A lone tyrosine on a loop stands out in this site, which is otherwise built from helices. The target is a plant invertase/pectin methylesterase inhibitor from flowering plants (Mesangiospermae), possibly a single domain of it, and the binder is a nanobody. All structures and effects described here come from computation, not from experiment.

Target sequence: MKGRLLKLSLMVLMNLVLYMASTAESTITKGSNQNSINFIKSSCRATRYPDVCVQTLLGYANMINENEQKLAIVALTVSISRTQSSASFMKKFSKVKGIKPREYSAVQDCKANMDSSVDRLNKSVKELGLLGKAKGEDLVWHINNVQTWVSAALTDQNTCVDNFSSPHMDQNLKAAIGAKVVGVSQVTSNALALVNNFASKHR

Starting nanobody: EVQLVESGGGVVQPGGSLRLSCVASRINVRYQITAWYRQTPGNQRDWLATILAMDVTMYADSVKGRFTVSRDNAKNTVYLQMNSLRPEDTALYYCRDGIDDYWGQGTLVTVSS

Backbone model:
Amino acid sequence: MKGRLLKLSLMVLMNLVLYMASTAESTITKGSNQNSINFIKSSCRATRYPDVCVQTLLGYANMINENEQKLAIVALTVSISRTQSSASFMKKFSKVKGIKPREYSAVQDCKANMDSSVDRLNKSVKELGLLGKAKGEDLVWHINNVQTWVSAALTDQNTCVDNFSSPHMDQNLKAAIGAKVVGVSQVTSNALALVNNFASKHR
Amino acid sequence: EVQLVESGGGVVQPGGSLRLSCVASRINVRYQITAWYRQTPGNQRDWLATILAMDVTMYADSVKGRFTVSRDNAKNTVYLQMNSLRPEDTALYYCRDGIDDYWGQGTLVTVSS
Repeated sequence: MKGRLLKLSLMVLMNLVLYMASTAESTITKGSNQNSINFIKSSCRATRYPDVCVQTLLGYANMINENEQKLAIVALTVSISRTQSSASFMKKFSKVKGIKPREYSAVQDCKANMDSSVDRLNKSVKELGLLGKAKGEDLVWHINNVQTWVSAALTDQNTCVDNFSSPHMDQNLKAAIGAKVVGVSQVTSNALALVNNFASKHR
Repeated sequence: EVQLVESGGGVVQPGGSLRLSCVASRINVRYQITAWYRQTPGNQRDWLATILAMDVTMYADSVKGRFTVSRDNAKNTVYLQMNSLRPEDTALYYCRDGIDDYWGQGTLVTVSS
């Protein structure tokens, strides 16, 4: 009887010490990494491509610091960078030896769509960054512009995605360009979802 | 290969100023997320400041109001202007391209009397 009570008491004490240590570690990191990481993961759950969202945004958790406006700006900037990179990548394929006129035209059209997307996404970041403490009708006006421009940018990107899904497209061009433009579209789709979430909470 | 080269570090008295430069090659800083970090021995790298698309900037609370990040697209260079320097700002300063995860070699800043 006495040995059982001591063993149980030591097990309870050991569990309390482990709980206290775990709580202390959470408290030490609270408000810096853990809350910021959880904010990214939670926000990404509402996006169409949540794994892509976490992969692209988790590294910015401390910078974002649970701020939905900063989250949207970071997501849009990643989209801009990926979109511009895809346009530059397509420039290489427009110079491939033996490229057919139809293939050349498809690559040029997709590059033009990506360039247009970059312009619209830049407008969106600039507008979102200028909100400051805007409220009421002024805030609604700026947010609607951002939503419109990001949506239009995504449409341009998806036109390119659709063009590289055609059965008439060269298999090597599909493999090289198709995956890249799908990835760009996914990042932009997630950015739009994060903008829409910001809009729903700050109108 | 992408390269980021920091410069402008040195020894300065408390209250002084320094301007750090990060010159990039084989990427275009205009379309990147470029950040400044610092590191003291035995510690993790601490985020300080970031410049994003359209020159939107973000700062850690510890440097807000004292440090300014800026960009010159023509020189493909990002700057960190550090004012009102304190002894606790003594560190190795890095620039980072966060999208492609490239780091510079670092430049040493020493703030002492």

Numbering runs sequentially along each chain and follows no antibody scheme. The loop tyrosine is the target's Tyr60. Each variant carries one substitution and is compared with the template, the best design up to that point.

## Ile33Thr

With Ile33Thr in CDR1, predicted binding is much weaker. Isoleucine rests against the target's Tyr60 and Thr77, whereas the variant cannot be placed reliably on the target. Threonine is also branched but smaller and more polar, so it probably supplies too little hydrophobic surface.

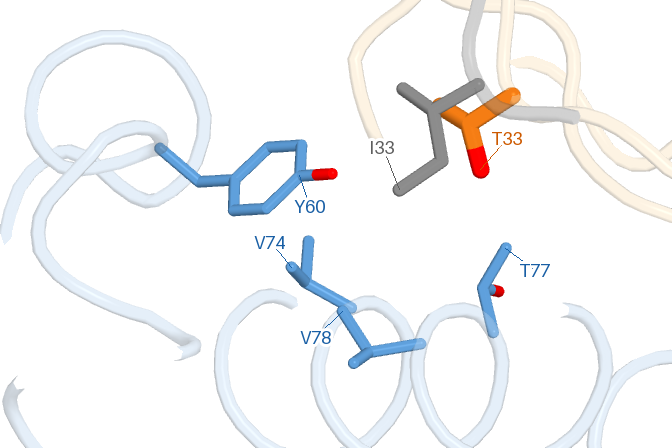
Ile33Thr beside Tyr60, Val74, Thr77 and Val78, with the old side chain gray, the new one orange and target residues blue. The close-ups each come from a single predicted structure, whose polar contacts are dashed; the text goes by what most predictions agree on, which may be fewer bonds.

## Met54Tyr

Met54Tyr in CDR2 makes predicted binding much weaker. Methionine lies along the target's Asn122, Val125 and Lys126; with tyrosine, no dependable binding geometry emerges. A flexible chain may follow this helix surface in a way that a rigid ring cannot.

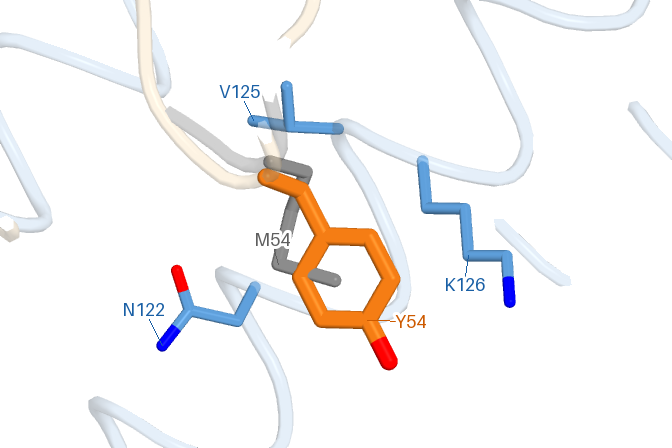
Met54Tyr with target residues Asn122, Val125 and Lys126.

## Tyr31Lys

Predicted binding is far weaker for Tyr31Lys in CDR1. Tyrosine leans on the target's Gln84 while its backbone hydrogen-bonds to Ser81, and the variant's placement is uncertain. Lysine has the same backbone groups, so the likelier cause is the lost ring or the added charge.

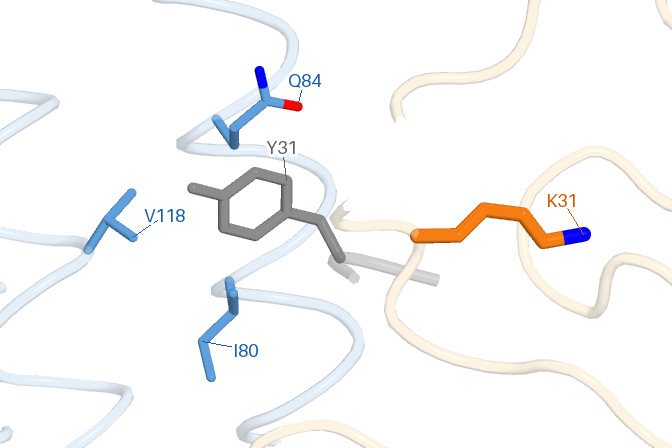
Tyr31Lys, laid onto the template's pose, near target Ile80, Gln84 and Val118.

## Met58Phe

Met58Phe in CDR2 gives stronger predicted binding and becomes the template. Methionine touches the target's Met63, Lys70, Ile73 and Val74, and phenylalanine keeps all but Val74. The gain therefore seems to lie in quality of fit, perhaps because a broad ring covers this largely hydrophobic patch with less flexibility to lose.

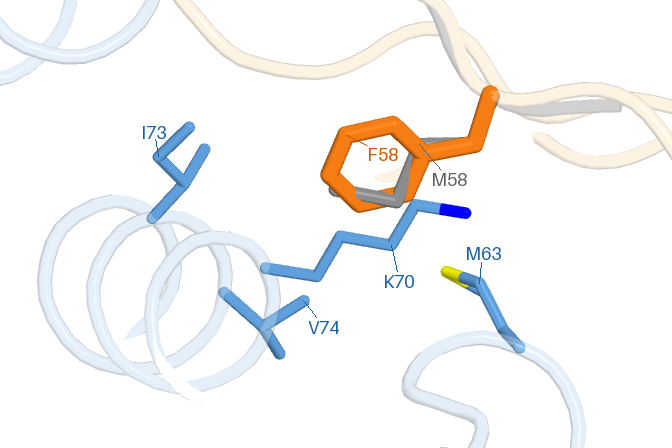
Met58Phe among target residues Met63, Lys70, Ile73 and Val74.

## Ile99Trp

For Ile99Trp in CDR3, predicted binding is weaker. In the current template, residue 99 makes a backbone hydrogen bond to the target's Tyr60; tryptophan instead lies against Thr56, Val78 and Arg82. The binder's Tyr31 picks up Ile80 and its Leu52 reaches Ile73, but Tyr31 loses its bond to Ser81. The added packing apparently fails to repay the lost hydrogen bonds.

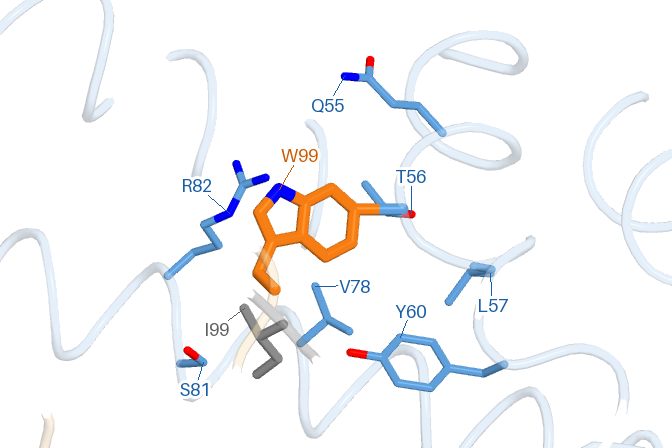
Ile99Trp with target residues including Thr56, Tyr60, Val78, Ser81 and Arg82.

## Ala53Tyr

Ala53Tyr in CDR2 leaves predicted binding much weaker. Alanine nestles against the target's Thr77 and Val125, and the tyrosine variant finds no convincing fit. A space that suits a methyl group probably has no room for a ring.

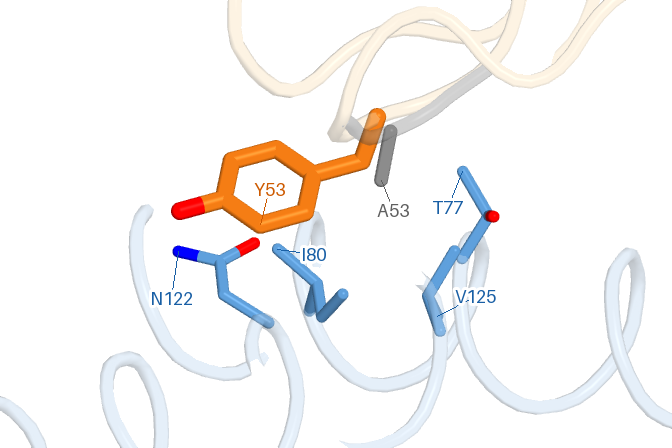
Ala53Tyr, laid onto the template's pose, near target Thr77, Ile80, Asn122 and Val125.

## Phe58Arg

Predicted binding becomes far weaker with Phe58Arg. The ring's contacts with the target's Met63, Lys70 and Ile73 give way to an unreliable placement. Arginine would put a positive charge on a greasy patch beside Lys70, a plausible source of the penalty.

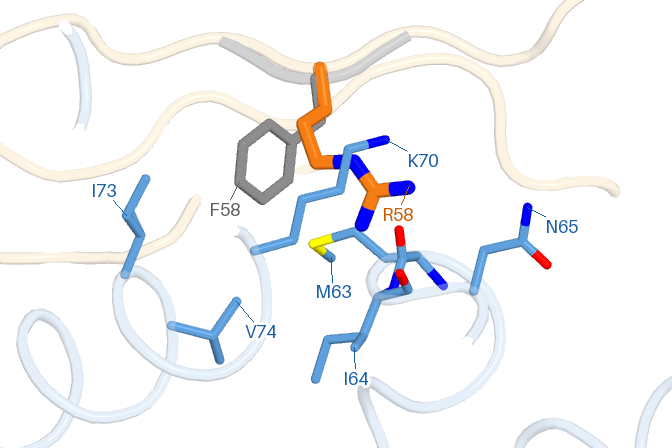
Phe58Arg, laid onto the template's pose, with target residues including Met63, Lys70, Ile73 and Val74.

## Leu52Tyr

With Leu52Tyr in CDR2, predicted binding is much weaker. Leucine sits against the target's Val74 and Thr77, while the variant has no well-defined position on the target. Tyrosine may be too long, or its hydroxyl too polar, for this spot.

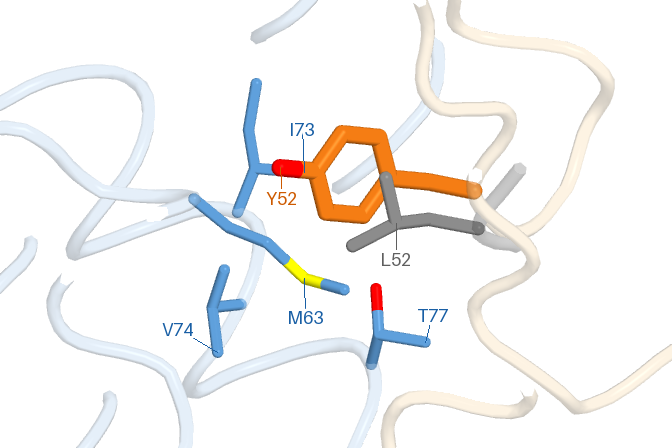
Leu52Tyr near target Met63, Ile73, Val74 and Thr77.

## Phe58Thr

Phe58Thr makes predicted binding much weaker. Threonine retains the target's Met63 but no longer reaches Lys70 or Ile73. The binder's Val56 also loses Ile73, and its Tyr31 loses the hydrogen bond to Ser81. Taken with methionine, phenylalanine and arginine, this suggests that position 58 needs both size and hydrophobic character.

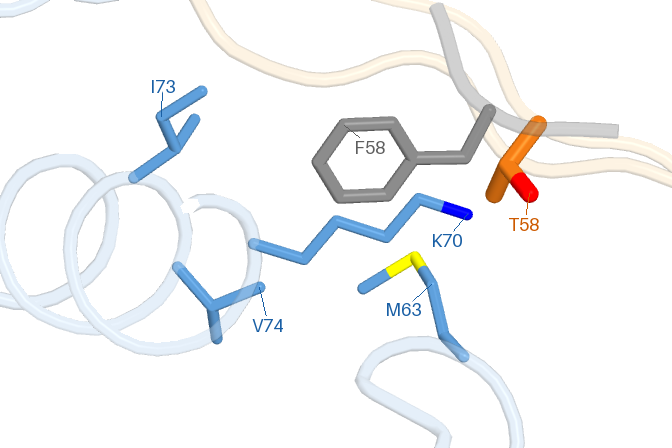
Phe58Thr with target residues Met63, Lys70, Ile73 and Val74.

## Gly98Asp

Predicted binding is weaker for Gly98Asp in CDR3. Glycine's backbone hydrogen-bonds to the target's Tyr60, which aspartate only grazes, and the nanobody shifts. Binder residues Tyr31, Ile33 and Ala53 gain Val118, Val78 and Ile80, respectively. However, Ile33 leaves Thr77, Ala53 leaves Val125, and the binder's Gln32 loses a hydrogen bond to Ser81. The new arrangement seems a poorer fit overall.

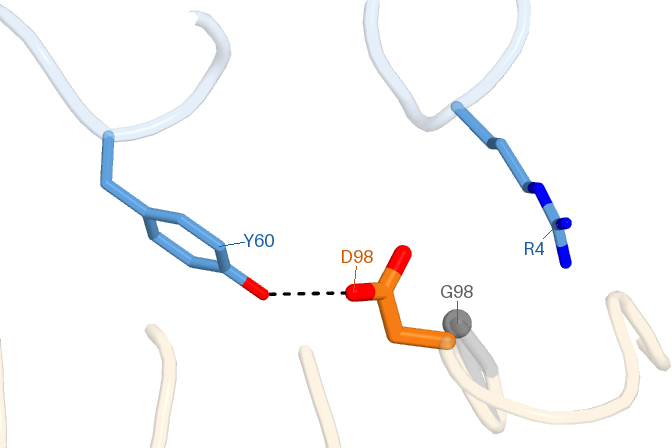
Gly98Asp near target Arg4 and Tyr60, with the old binder laid onto the new pose.

## Gly98Ser

Gly98Ser leaves predicted binding essentially unchanged, and the template keeps glycine. Serine preserves the backbone hydrogen bond to the target's Tyr60 and also rests against that residue, while the binder's Phe58 gains Val74. A small, neutral side chain appears to fit here without a clear benefit.

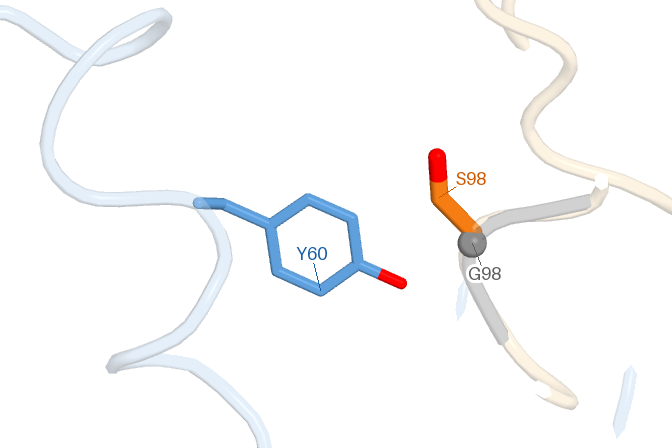
Gly98Ser beside target Tyr60, with the old binder laid onto the new pose.

## Asp100His

Asp100His in CDR3 gives weaker predicted binding. Neither side chain touches the target consistently, so contacts do not explain the result. An effect on loop shape or overall charge is possible.

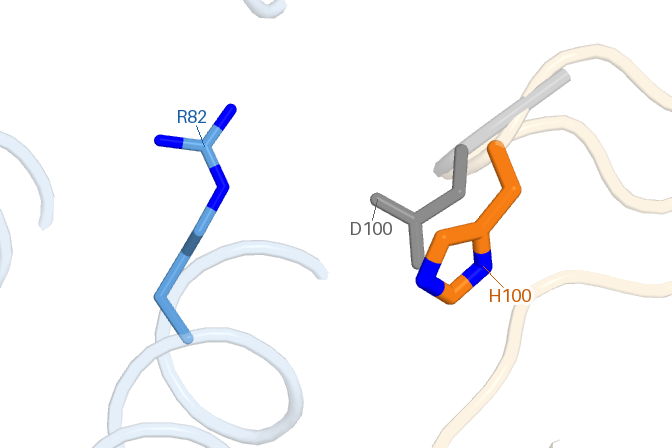
Asp100His with target Arg82.

## Gly98Arg

With Gly98Arg, predicted binding is far weaker. Arginine lies against the target's Tyr60 and hydrogen-bonds to the backbone of Gly59, but the backbone bond to Tyr60 is gone. The nanobody shifts much as it does with aspartate: its Ile33, Ala53 and Phe58 gain Val78, Ile80 and Val74, while the same links to Thr77, Ser81 and Val125 disappear. Since opposite charges cause similar shifts and serine is tolerated, bulk or charge of either sign may be the problem.

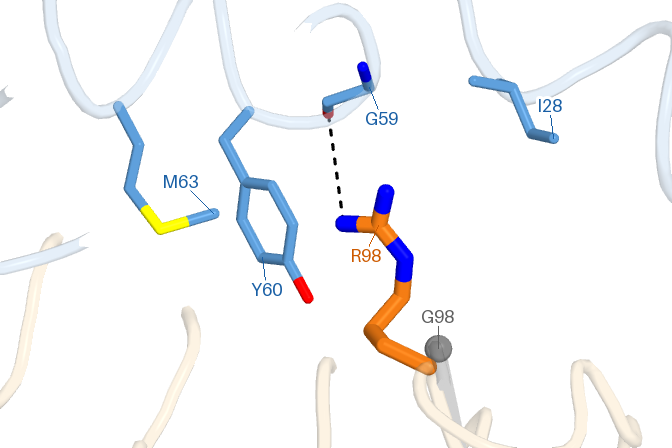
Gly98Arg near target Ile28, Gly59, Tyr60 and Met63, with the old binder laid onto the new pose.

## Gln32Arg

Predicted binding is much stronger with Gln32Arg in CDR1, and this variant becomes the template. Glutamine hydrogen-bonds to the target's Ser81, whereas arginine merely brushes Thr77 and Ser81. Elsewhere, the binder's Phe58 gains Val74 and its Ile99 gains Val78 and Ser81. Arginine's own contacts do not account for the gain, which may come from better seating of the loops.

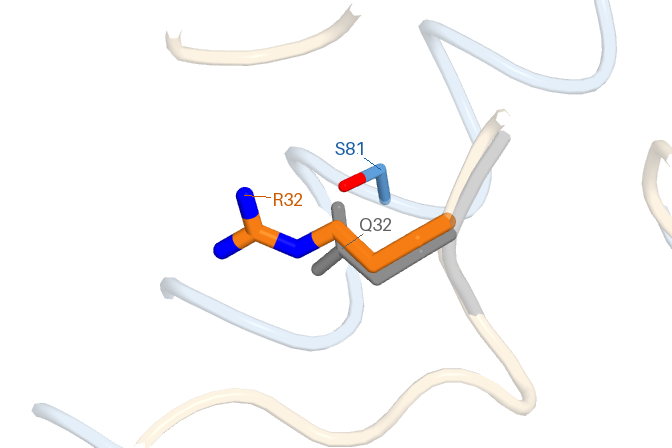
Gln32Arg beside target Ser81.

## Arg96Tyr

Arg96Tyr in CDR3 gives stronger predicted binding and is carried forward. Arginine makes only glancing contact with the target's Ile28, and tyrosine has no lasting partner on the target. The contacts offer no explanation, though support for the CDR3 loop is one possibility.

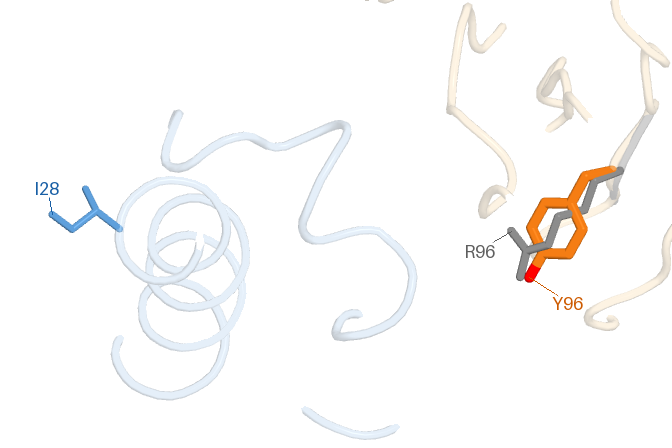
Arg96Tyr with target Ile28.

## What this target wants

The best design is Gln32Arg + Met58Phe + Arg96Tyr. Its predicted binding is much stronger than that of the starting nanobody, and its interface is modelled with confidence.

Final nanobody: EVQLVESGGGVVQPGGSLRLSCVASRINVRYRITAWYRQTPGNQRDWLATILAMDVTFYADSVKGRFTVSRDNAKNTVYLQMNSLRPEDTALYYCYDGIDDYWGQGTLVTVSS

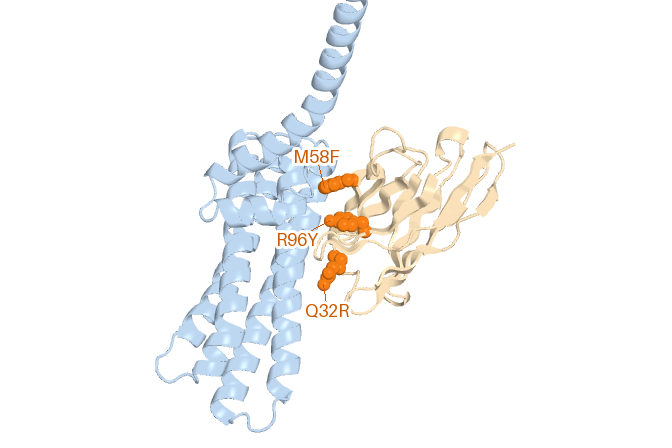
The final complex, with the target pale blue, the binder pale orange and the substituted side chains as orange spheres.

The predictions favor hydrophobic cover over the target's Met63, Lys70, Ile73 and Val74, best supplied by the binder's Phe58, with Val56 and framework residues Trp47 and Thr50 alongside. Around the target's Thr77 they favor aliphatic Ile33 and Leu52 and a small Ala53. Flexible Met54 suits the helix bearing Val125, the ring of Tyr31 suits Ile80 and Gln84, and Ile99 suits Val78 and Ser81.

Backbone hydrogen bonds join the binder's Tyr31, Ala53 and Gly98 to the target's Ser81, Thr77 and Tyr60, respectively. Position 98 is best kept small and neutral. Arg32, Tyr96 and Asp100 are favored despite making little or no direct contact.

The predictions argue against tyrosine at binder positions 52 to 54, tryptophan at 99, threonine at 33 or 58, and the charged side chains tried at 31, 58 and 98. New contacts are a poor guide when they displace established ones.